Editing a minibinder against a Sulfurimonas nucleotidyltransferase domain protein

The target is a nucleotidyltransferase domain-containing protein from Sulfurimonas.

Target sequence: MAKIDKIKKIIHNINEIEFAYLFGSYAKNTQTDKSDIDIAVHVKEEYNNFDTKLKIHHKLEINLHKDIDLIILNNAKNFDLLEDIFNEGIILQDAKDDERILFELAKEHEIQDYKIFKRMLDVA
Starting binder sequence: PSRYERLFIELIENALKRATSHVDLLKRLVKIVSRMPDIDIDFLVKQLKKAAKKEGKEKELAKVIEKIKNMTGYEIVEYLKELVEEAEQ

Backbone model:
Amino acid sequence: MAKIDKIKKIIHNINEIEFAYLFGSYAKNTQTDKSDIDIAVHVKEEYNNFDTKLKIHHKLEINLHKDIDLIILNNAKNFDLLEDIFNEGIILQDAKDDERILFELAKEHEIQDYKIFKRMLDVA
Amino acid sequence: PSRYERLFIELIENALKRATSHVDLLKRLVKIVSRMPDIDIDFLVKQLKKAAKKEGKEKELAKVIEKIKNMTGYEIVEYLKELVEEAEQ
């Protein structure tokens, strides 16, 4: 889709970003004209701060002329959301080497622990 | 396959595709197995064979694959590290 290719180009020009996903309605091709564009990014750790989030958000909004829902993955703990991103997301930019895969593997351990904890609460 | 298995397959495929030399390939495999020392060895061997065939590296890895079949993940890491050291001498 031409829109996704445009998003990829914008992401590629942001040096702070290591890897990124498109998720939500745009990734599922269920978006409407009113839909926000849901983007998740993992940034270089030296840029893991609120000012960087604001900068990336602004660059995306200006270039895409759309409302952007931006998630910073570096410390994300919403495990249901992370699972959706990993299963249904479209990779906008991949990391150098295997860094994205290793991030997903580490988060998969946390997700499995969370599911075990949730299951114990439901049974109780 | 599970998400763990899919991620592991991707790691192995990337190692075979992206390695710039035999030594670089061995170093990449050390990193992969070091992160997952309790992986099913039969699964590891199967995926290494598939990726090696896909990348035309079957001969390069034949001896390594035959050797690791009867090893634990910890033994494989040590074996691969030894091969890297020998190649770098």

Every structure and every outcome described here was computed, not measured in a laboratory, so all statements about binding are predictions.

The first candidate carries one edit to the starting design, which serves as the first template. There is reason to expect that Asn14→Asp makes binding to the target much weaker. Position 14 lies on the binder's first helix, where the template's Asn14 hydrogen-bonds to the target's Asp98. With Asp14 the modelled complex no longer settles into a trustworthy arrangement, so its new contacts can't be read. A likely reason is charge: the edit puts a second acid beside Asp98, where a neutral polar side chain had been. The template stays as it was.

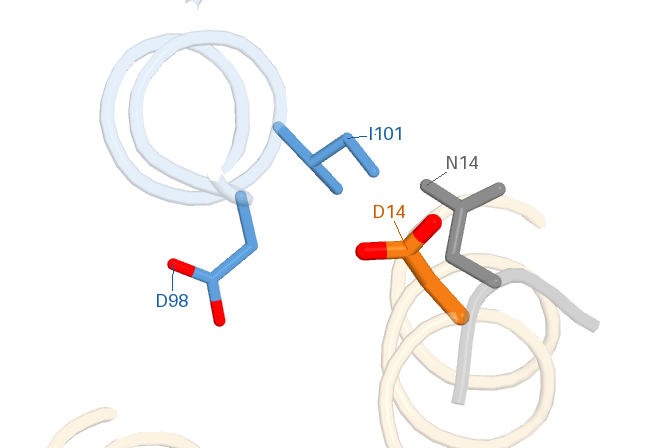
Close-up of Asn14→Asp, with the old side chain in gray, the new one in orange and the target's Asp98 and Ile101 in blue. Here and below, any dashes link polar atoms that lie close in one sampled model; the text follows the consensus of the predictions, so the two can differ.

The next candidate changes three positions on helix 1. On this prediction, Arg3→Phe + Glu10→Gln + Asn14→Ile would make binding much weaker. In the template, Arg3 pairs its charge with the target's Glu104 and lies against Phe86 and Glu108, Glu10 forms a salt bridge with the target's Arg100, and Asn14 holds Asp98. None of the three replacements carries a charge, so the loss of both salt bridges may be part of the problem. The model gives no reliable pose, however, and the edits can't be separated. The template is unchanged.

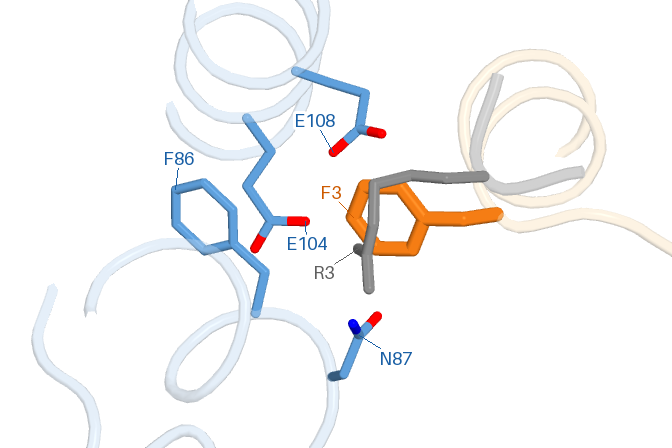
Close-up of Arg3→Phe, with the target's Phe86, Asn87, Glu104 and Glu108.

Another candidate edits position 4, also on helix 1. Tyr4→His is predicted to be favorable for binding. Tyr4 rests on the target's Leu105, Glu108 and His109 and hydrogen-bonds to His109. His4 gives up nearly all of that, keeping only a light touch on Leu105. Nearby, the binder's Phe8 now packs against Leu105, while Met36, in a loop, lets go of it. Phe8 may make better use of that greasy surface, but on contacts alone the gain isn't really explained. His4 is carried forward in the new template.

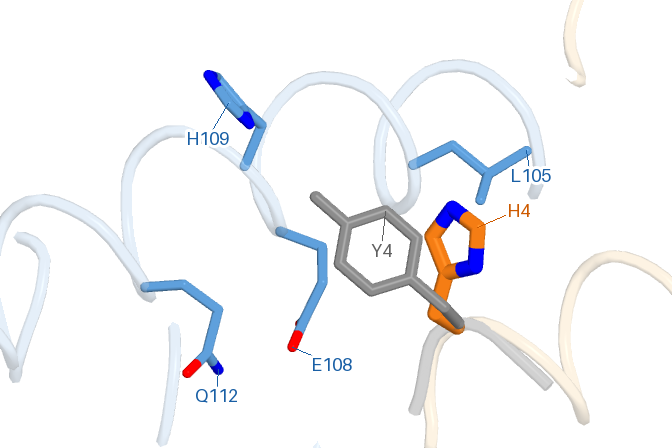
Close-up of Tyr4→His, with the target's Leu105, Glu108, His109 and Gln112.

Position 18 sits further along helix 1. Computed for Arg18→Lys: weaker binding to the target. Arg18 makes a salt bridge with the target's Asp98. Lys18 is also positively charged, but here it only grazes Lys96 and Asp98 without forming a steady pair. The lost salt bridge is the probable cause, since keeping the charge doesn't help much if the side chain fails to engage the acid. Arg18 stays in the template.

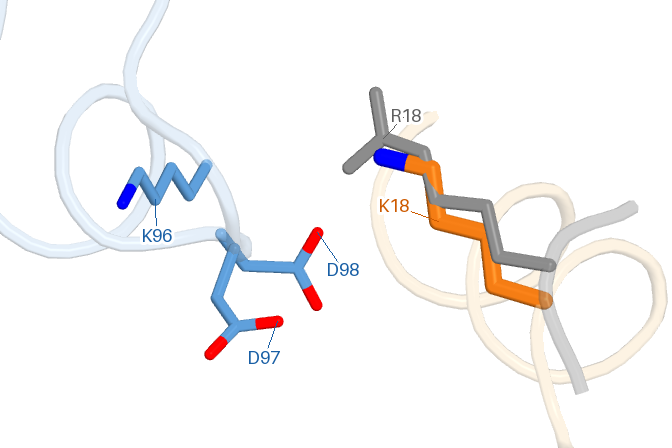
Close-up of Arg18→Lys, with the target's Lys96, Asp97 and Asp98.

Three helix 1 positions change together in the following candidate. There is reason to expect that His4→Tyr + Phe8→Thr + Glu10→Phe makes binding to the target neither stronger nor weaker. Tyr4 regains packing on Leu105 and Glu108, while Thr8 has only slight contact with Leu105. Phe10 still covers the target's Ile101 but gives up the salt bridge with Arg100, along with an uncomfortable closeness to the acid Asp94. Elsewhere, the binder's Lys31 picks up a salt bridge with the target's Glu99. Gains and losses plausibly cancel, though no single edit can be credited with either. The template, with His4, Phe8 and Glu10, stays.

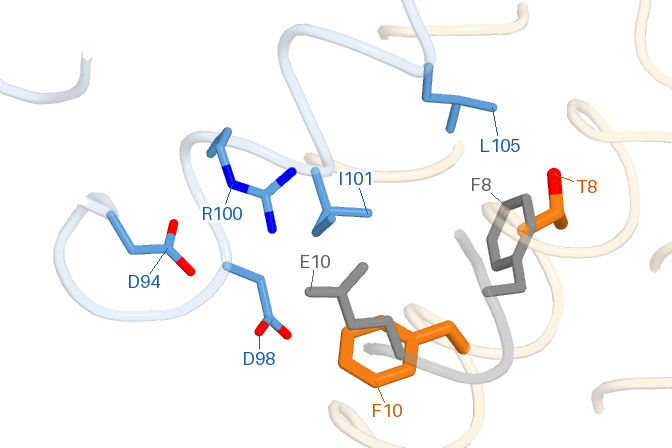
Close-up of Glu10→Phe and Phe8→Thr, with the target's Asp94, Asp98, Arg100, Ile101 and Leu105.

The next edit falls at position 7, on helix 1. On this prediction, Leu7→Asn would make binding much weaker. Leu7 nestles against the target's Ile101, Glu104 and Leu105. Asn7 still lies against Ile101 and Leu105 and even adds a hydrogen bond to Glu104, yet Phe8 loses its packing on Leu105. The likely lesson is that a polar side chain is a poor match for the greasy surface of Ile101 and Leu105, and one hydrogen bond doesn't make up for it. Leu7 is kept.

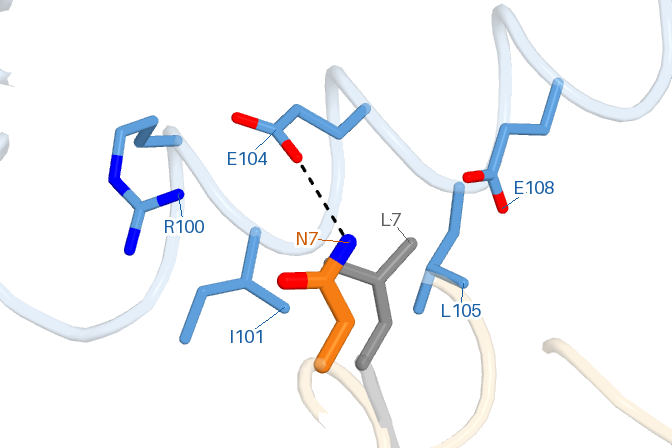
Close-up of Leu7→Asn, with the target's Arg100, Ile101, Glu104, Leu105 and Glu108.

Position 22, on helix 2, is away from the target. His22→Lys is predicted to be unfavorable for binding. Neither His22 nor Lys22 has a lasting contact with the target, so no direct interaction is lost. The one visible change is at Phe8, which no longer packs on Leu105. The contacts don't show how an edit at position 22 would cause that, and the result is best left unexplained. The template keeps His22.

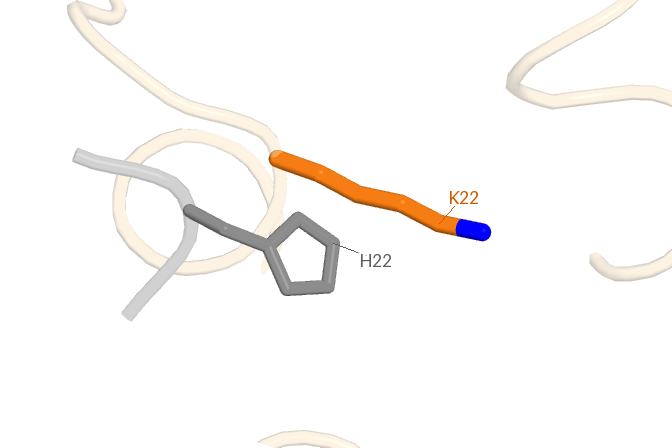
Close-up of His22→Lys, where no target residue is close enough to be drawn.

Position 3, near the start of helix 1, now changes alone. Computed for Arg3→Gln: weaker binding to the target. Arg3 lies on the target's Phe86 and forms a salt bridge with Glu104. Gln3 packs on Glu108 instead, and the binder's His4 gains contact with Glu108 too. Gln is polar but uncharged, so it can't replace the salt bridge with Glu104, which probably accounts for the loss. Arg3 remains in the template.

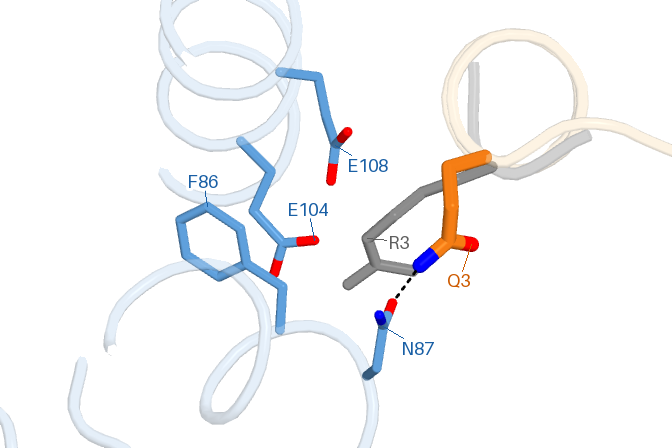
Close-up of Arg3→Gln, with the target's Phe86, Asn87, Glu104 and Glu108.

A triple edit on helix 1 follows. There is reason to expect that Phe8→Val + Glu10→Arg + Leu11→Met makes binding to the target much weaker. Val8 is smaller than Phe8 and has no steady contact with the target. Arg10 still packs on Ile101, but it places a positive charge near the target's Arg100, where Glu10 had formed a salt bridge. Met11 keeps Leu11's contacts with Asp98, Ile101 and Leu102. The charge reversal at position 10 is a plausible contributor, though the three edits arrive together. None is carried forward.

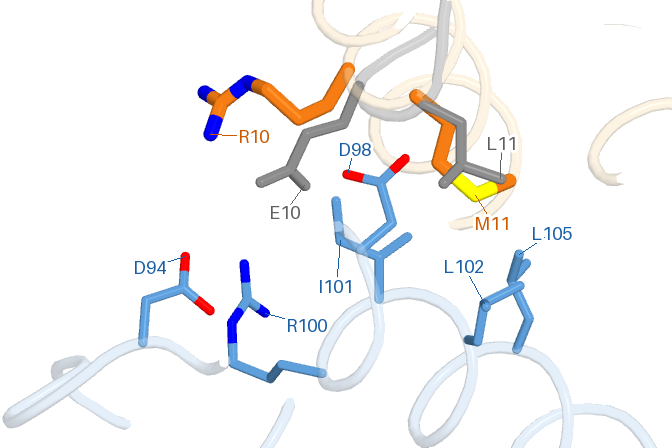
Close-up of Leu11→Met and Glu10→Arg, with the target's Asp94, Asp98, Arg100, Ile101, Leu102 and Leu105.

The next candidate trims three helix 1 side chains to alanine. On this prediction, Arg3→Ala + Leu7→Ala + Phe8→Ala would make binding much weaker. Ala3 can't form the salt bridge with Glu104, Ala7 only brushes Ile101 and Leu105, and Ala8 has no steady contact at all. Met36 returns to Leu105, which is little compensation. Alanine is probably too small to fill the space these larger side chains occupied, but how much each position contributes is unknown. The template is untouched.

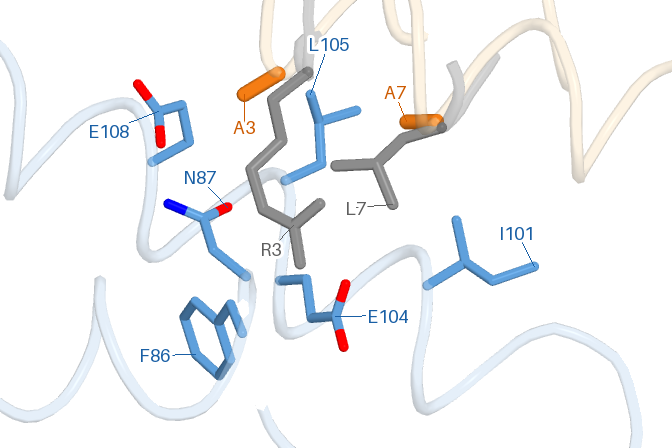
Close-up of Arg3→Ala and Leu7→Ala, with the target's Phe86, Asn87, Ile101, Glu104, Leu105 and Glu108.

Greasy side chains replace three others on helix 1 in this candidate. Arg3→Ile + Glu10→Met + Leu11→Ile is predicted to be very unfavorable for binding. Arg3 and Glu10 supply the salt bridges with Glu104 and Arg100, and Leu11 covers Asp98, Ile101 and Leu102. The edited complex has no dependable modelled pose, so the new contacts are unknown. Removing both charged partners is a reasonable suspect, but the effect of Leu11→Ile can't be separated from it. The template carries on unchanged.

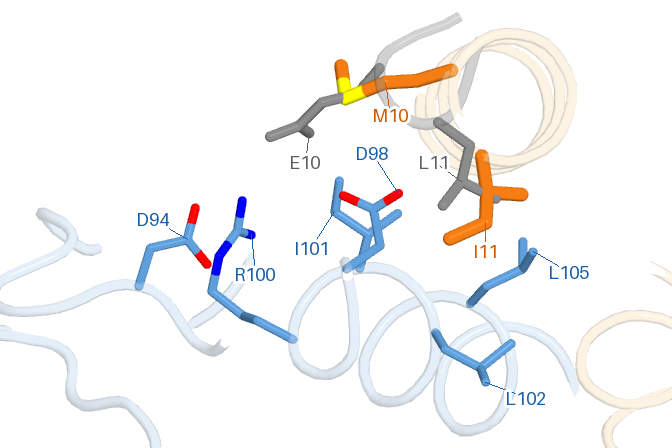
Close-up of Leu11→Ile and Glu10→Met, with the target's Asp94, Asp98, Arg100, Ile101, Leu102 and Leu105.

Two helix 1 edits now join one on helix 2, where Arg35 packs on the target's Leu102. Computed for Leu7→Ile + Glu10→Ala + Arg35→Leu: much weaker binding to the target. Again the model offers no pose to rely on. Ala10 can't pair with Arg100, and Ile7 has a different shape from the Leu7 that fits against Ile101, Glu104 and Leu105. Either could matter, and this candidate alone can't say which of the three edits does the harm. All three are dropped.

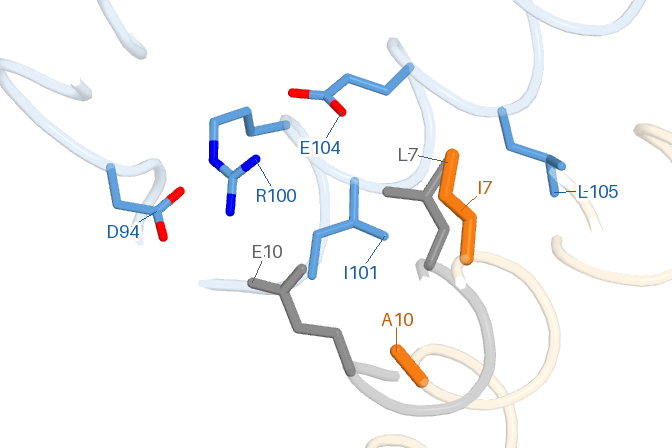
Close-up of Leu7→Ile and Glu10→Ala, with the target's Asp94, Arg100, Ile101, Glu104 and Leu105.

Position 35 is then edited by itself. There is reason to expect that Arg35→Leu makes binding to the target stronger. Leu35 touches Leu102 only lightly, less than Arg35 did, so added contact doesn't explain the gain. One possibility is that a greasy side chain simply suits the neighborhood of Leu102 better than a charged one. The result also suggests that the trouble in the preceding triple came from Leu7→Ile, Glu10→Ala or both. Leu35 joins His4 in the new template.

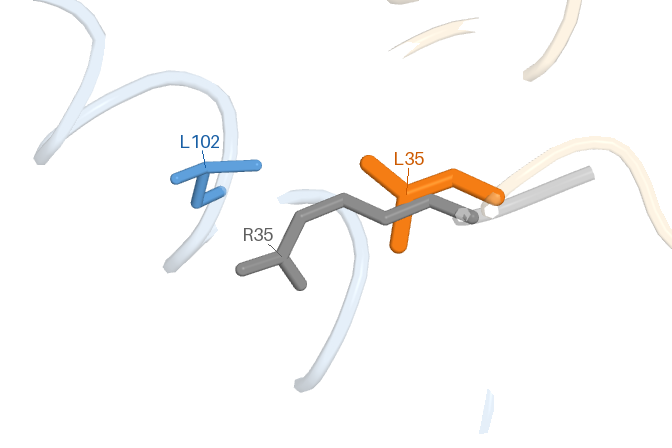
Close-up of Arg35→Leu, with the target's Leu102.

The next candidate edits positions 4 and 18 on helix 1 and position 36 in the loop. On this prediction, His4→Glu + Arg18→Lys + Met36→Ser would make binding stronger. Glu4 packs on Leu105 and hydrogen-bonds to the target's His109, where His4 had barely reached Leu105. Lys18 gives up Arg18's salt bridges with Asp97 and Asp98 for a hydrogen bond to the backbone of Lys96. Neither Met36 nor Ser36 has a steady target contact. Glu4's new contacts may help, but the credit can't be divided. All three edits enter the template.

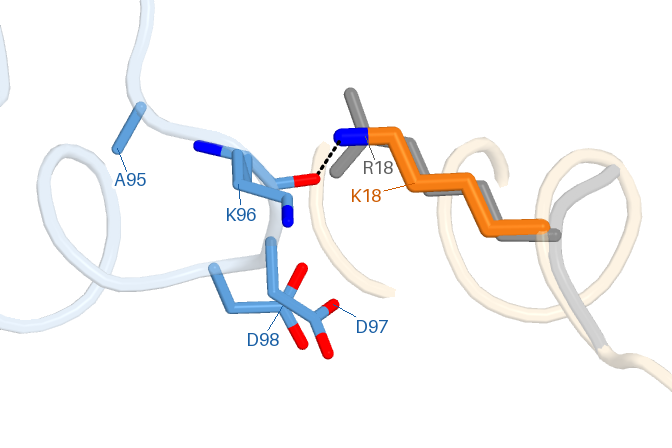
Close-up of Arg18→Lys, with the target's Ala95, Lys96, Asp97 and Asp98.

Position 28, on helix 2, changes next alongside two helix 1 positions. Leu7→Asn + Glu10→Ile + Arg28→Tyr is predicted to be very unfavorable for binding. Asn7 trades packing on Glu104 and Leu105 for a hydrogen bond to Glu104, Ile10 loses the salt bridge with Arg100, and Tyr28 loses Arg28's salt bridge with the target's Asp97. Arg3 and Glu4 also drop their polar links to Glu104 and His109. Lost charge pairing probably contributes, and Leu7→Asn was already harmful alone in an earlier template. The template stands.

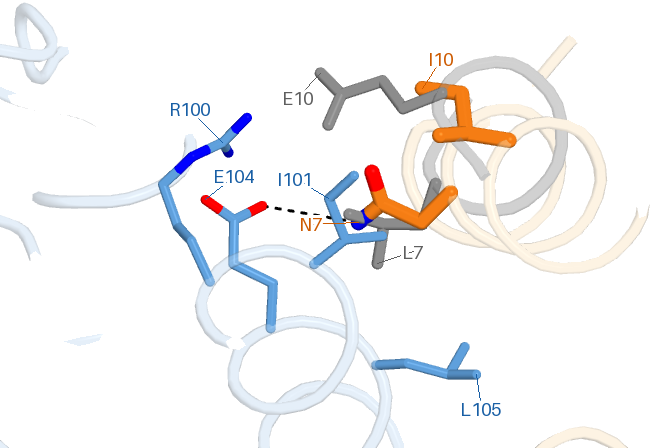
Close-up of Leu7→Asn and Glu10→Ile, with the target's Arg100, Ile101, Glu104 and Leu105.

Position 11, on helix 1, is now tested alone. Computed for Leu11→Ile: weaker binding to the target. Ile11 packs on the same three residues as Leu11: Asp98, Ile101 and Leu102. Around it, Glu4 loses its packing on Leu105 and Glu10 comes close to the like-charged Asp94, while Arg28 gains a salt bridge with Asp98. Ile is as greasy as Leu but branches differently, so a slightly poorer fit is possible, though the direct contacts don't show one. Leu11 stays.

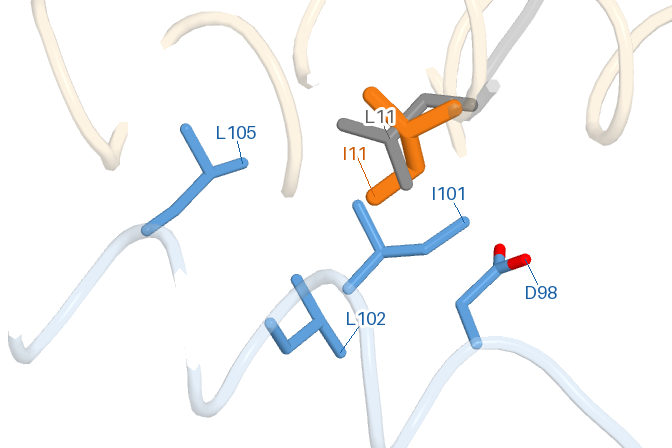
Close-up of Leu11→Ile, with the target's Asp98, Ile101, Leu102 and Leu105.

Larger side chains go in at two helix 1 positions and a different greasy one at position 35. There is reason to expect that Leu7→Tyr + Asn14→Tyr + Leu35→Met makes binding to the target weaker. All three edited residues gain contacts: Tyr7 with Glu104 and Glu108, Tyr14 with Asp97 and Ile101, and Met35 with Leu102, Leu105 and Ala106. But Tyr7 leaves Ile101, Arg3 loses its salt bridge with Glu104, and Glu4 comes off Leu105. The bulk may push good neighbors aside, showing that more contacts need not mean stronger predicted binding. The template is kept.

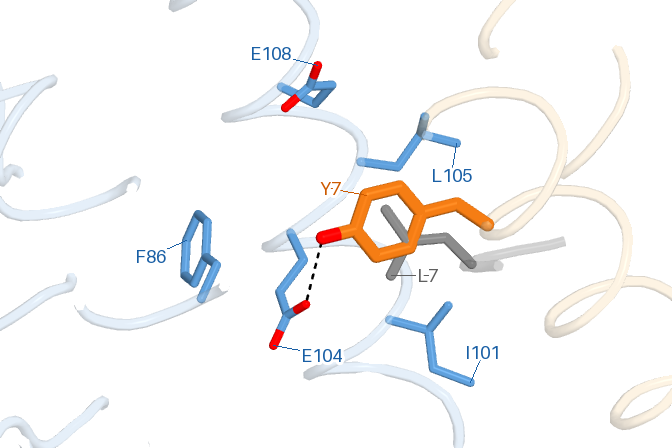
Close-up of Leu7→Tyr, with the target's Phe86, Ile101, Glu104, Leu105 and Glu108.

Position 32, on helix 2, is edited next. On this prediction, Ile32→Val would make binding no different. Neither Ile32 nor Val32 has a steady contact with the target, and no other contact changes. The two side chains are both greasy and differ little in size, which fits the flat result. Ile32 remains.

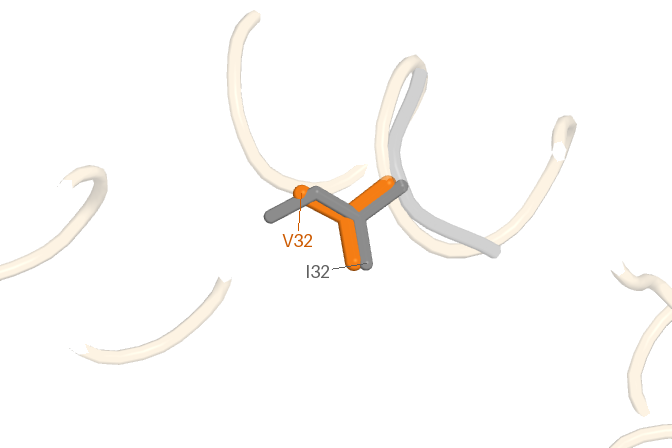
Close-up of Ile32→Val, where no target residue is close enough to be drawn.

The best design overall is therefore the template carrying Tyr4→Glu, Arg18→Lys, Arg35→Leu and Met36→Ser. Its binding is predicted to be far stronger than the starting design's, and its modelled interface is a confident one.

Best design sequence: PSREERLFIELIENALKKATSHVDLLKRLVKIVSLSPDIDIDFLVKQLKKAAKKEGKEKELAKVIEKIKNMTGYEIVEYLKELVEEAEQ

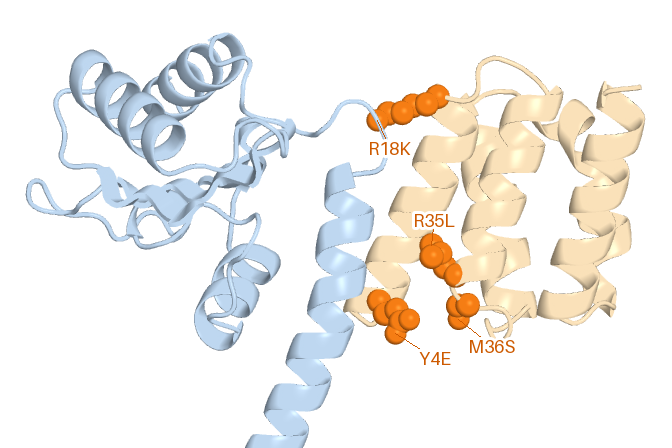
The whole complex, with the target in pale blue, the binder in pale orange and the side chains that differ from the starting design as orange spheres.

What this target wants, as far as the predictions go, is a first helix that pairs a greasy stripe with well-placed charges. Leu7 and Leu11 carry the stripe, against Ile101, Leu102 and Leu105. The predictions favor leucine at both: Asn at 7 and Ile at 11 each do worse alone, and the other replacements appear only in losing combinations. Phe8 adds to the stripe, but less certainly, since Thr8 sits in a combination that comes out even.

Position 3 wants a positive charge facing Glu104, as losing it accompanies a worse prediction every time. Glu10 is well matched to Arg100, and a positive charge there looks unwise, although Phe10 is tolerated in one combination. Position 14 favors a neutral polar side chain near Asp98, and an added acid is the clearest thing to avoid. Position 28 seems to suit a positive charge near Asp97, on the evidence of one combination.

Other positions depend more on their surroundings. His beats Tyr at position 4, and Glu, which can reach His109, arrives in a successful combination. Lys18 does worse alone but belongs to that same combination, so its value depends on context. Leu is favored over Arg at position 35. Finally, residues away from the target still deserve care: Ile32→Val changes nothing, but His22→Lys weakens the predicted binding for reasons the contacts don't reveal.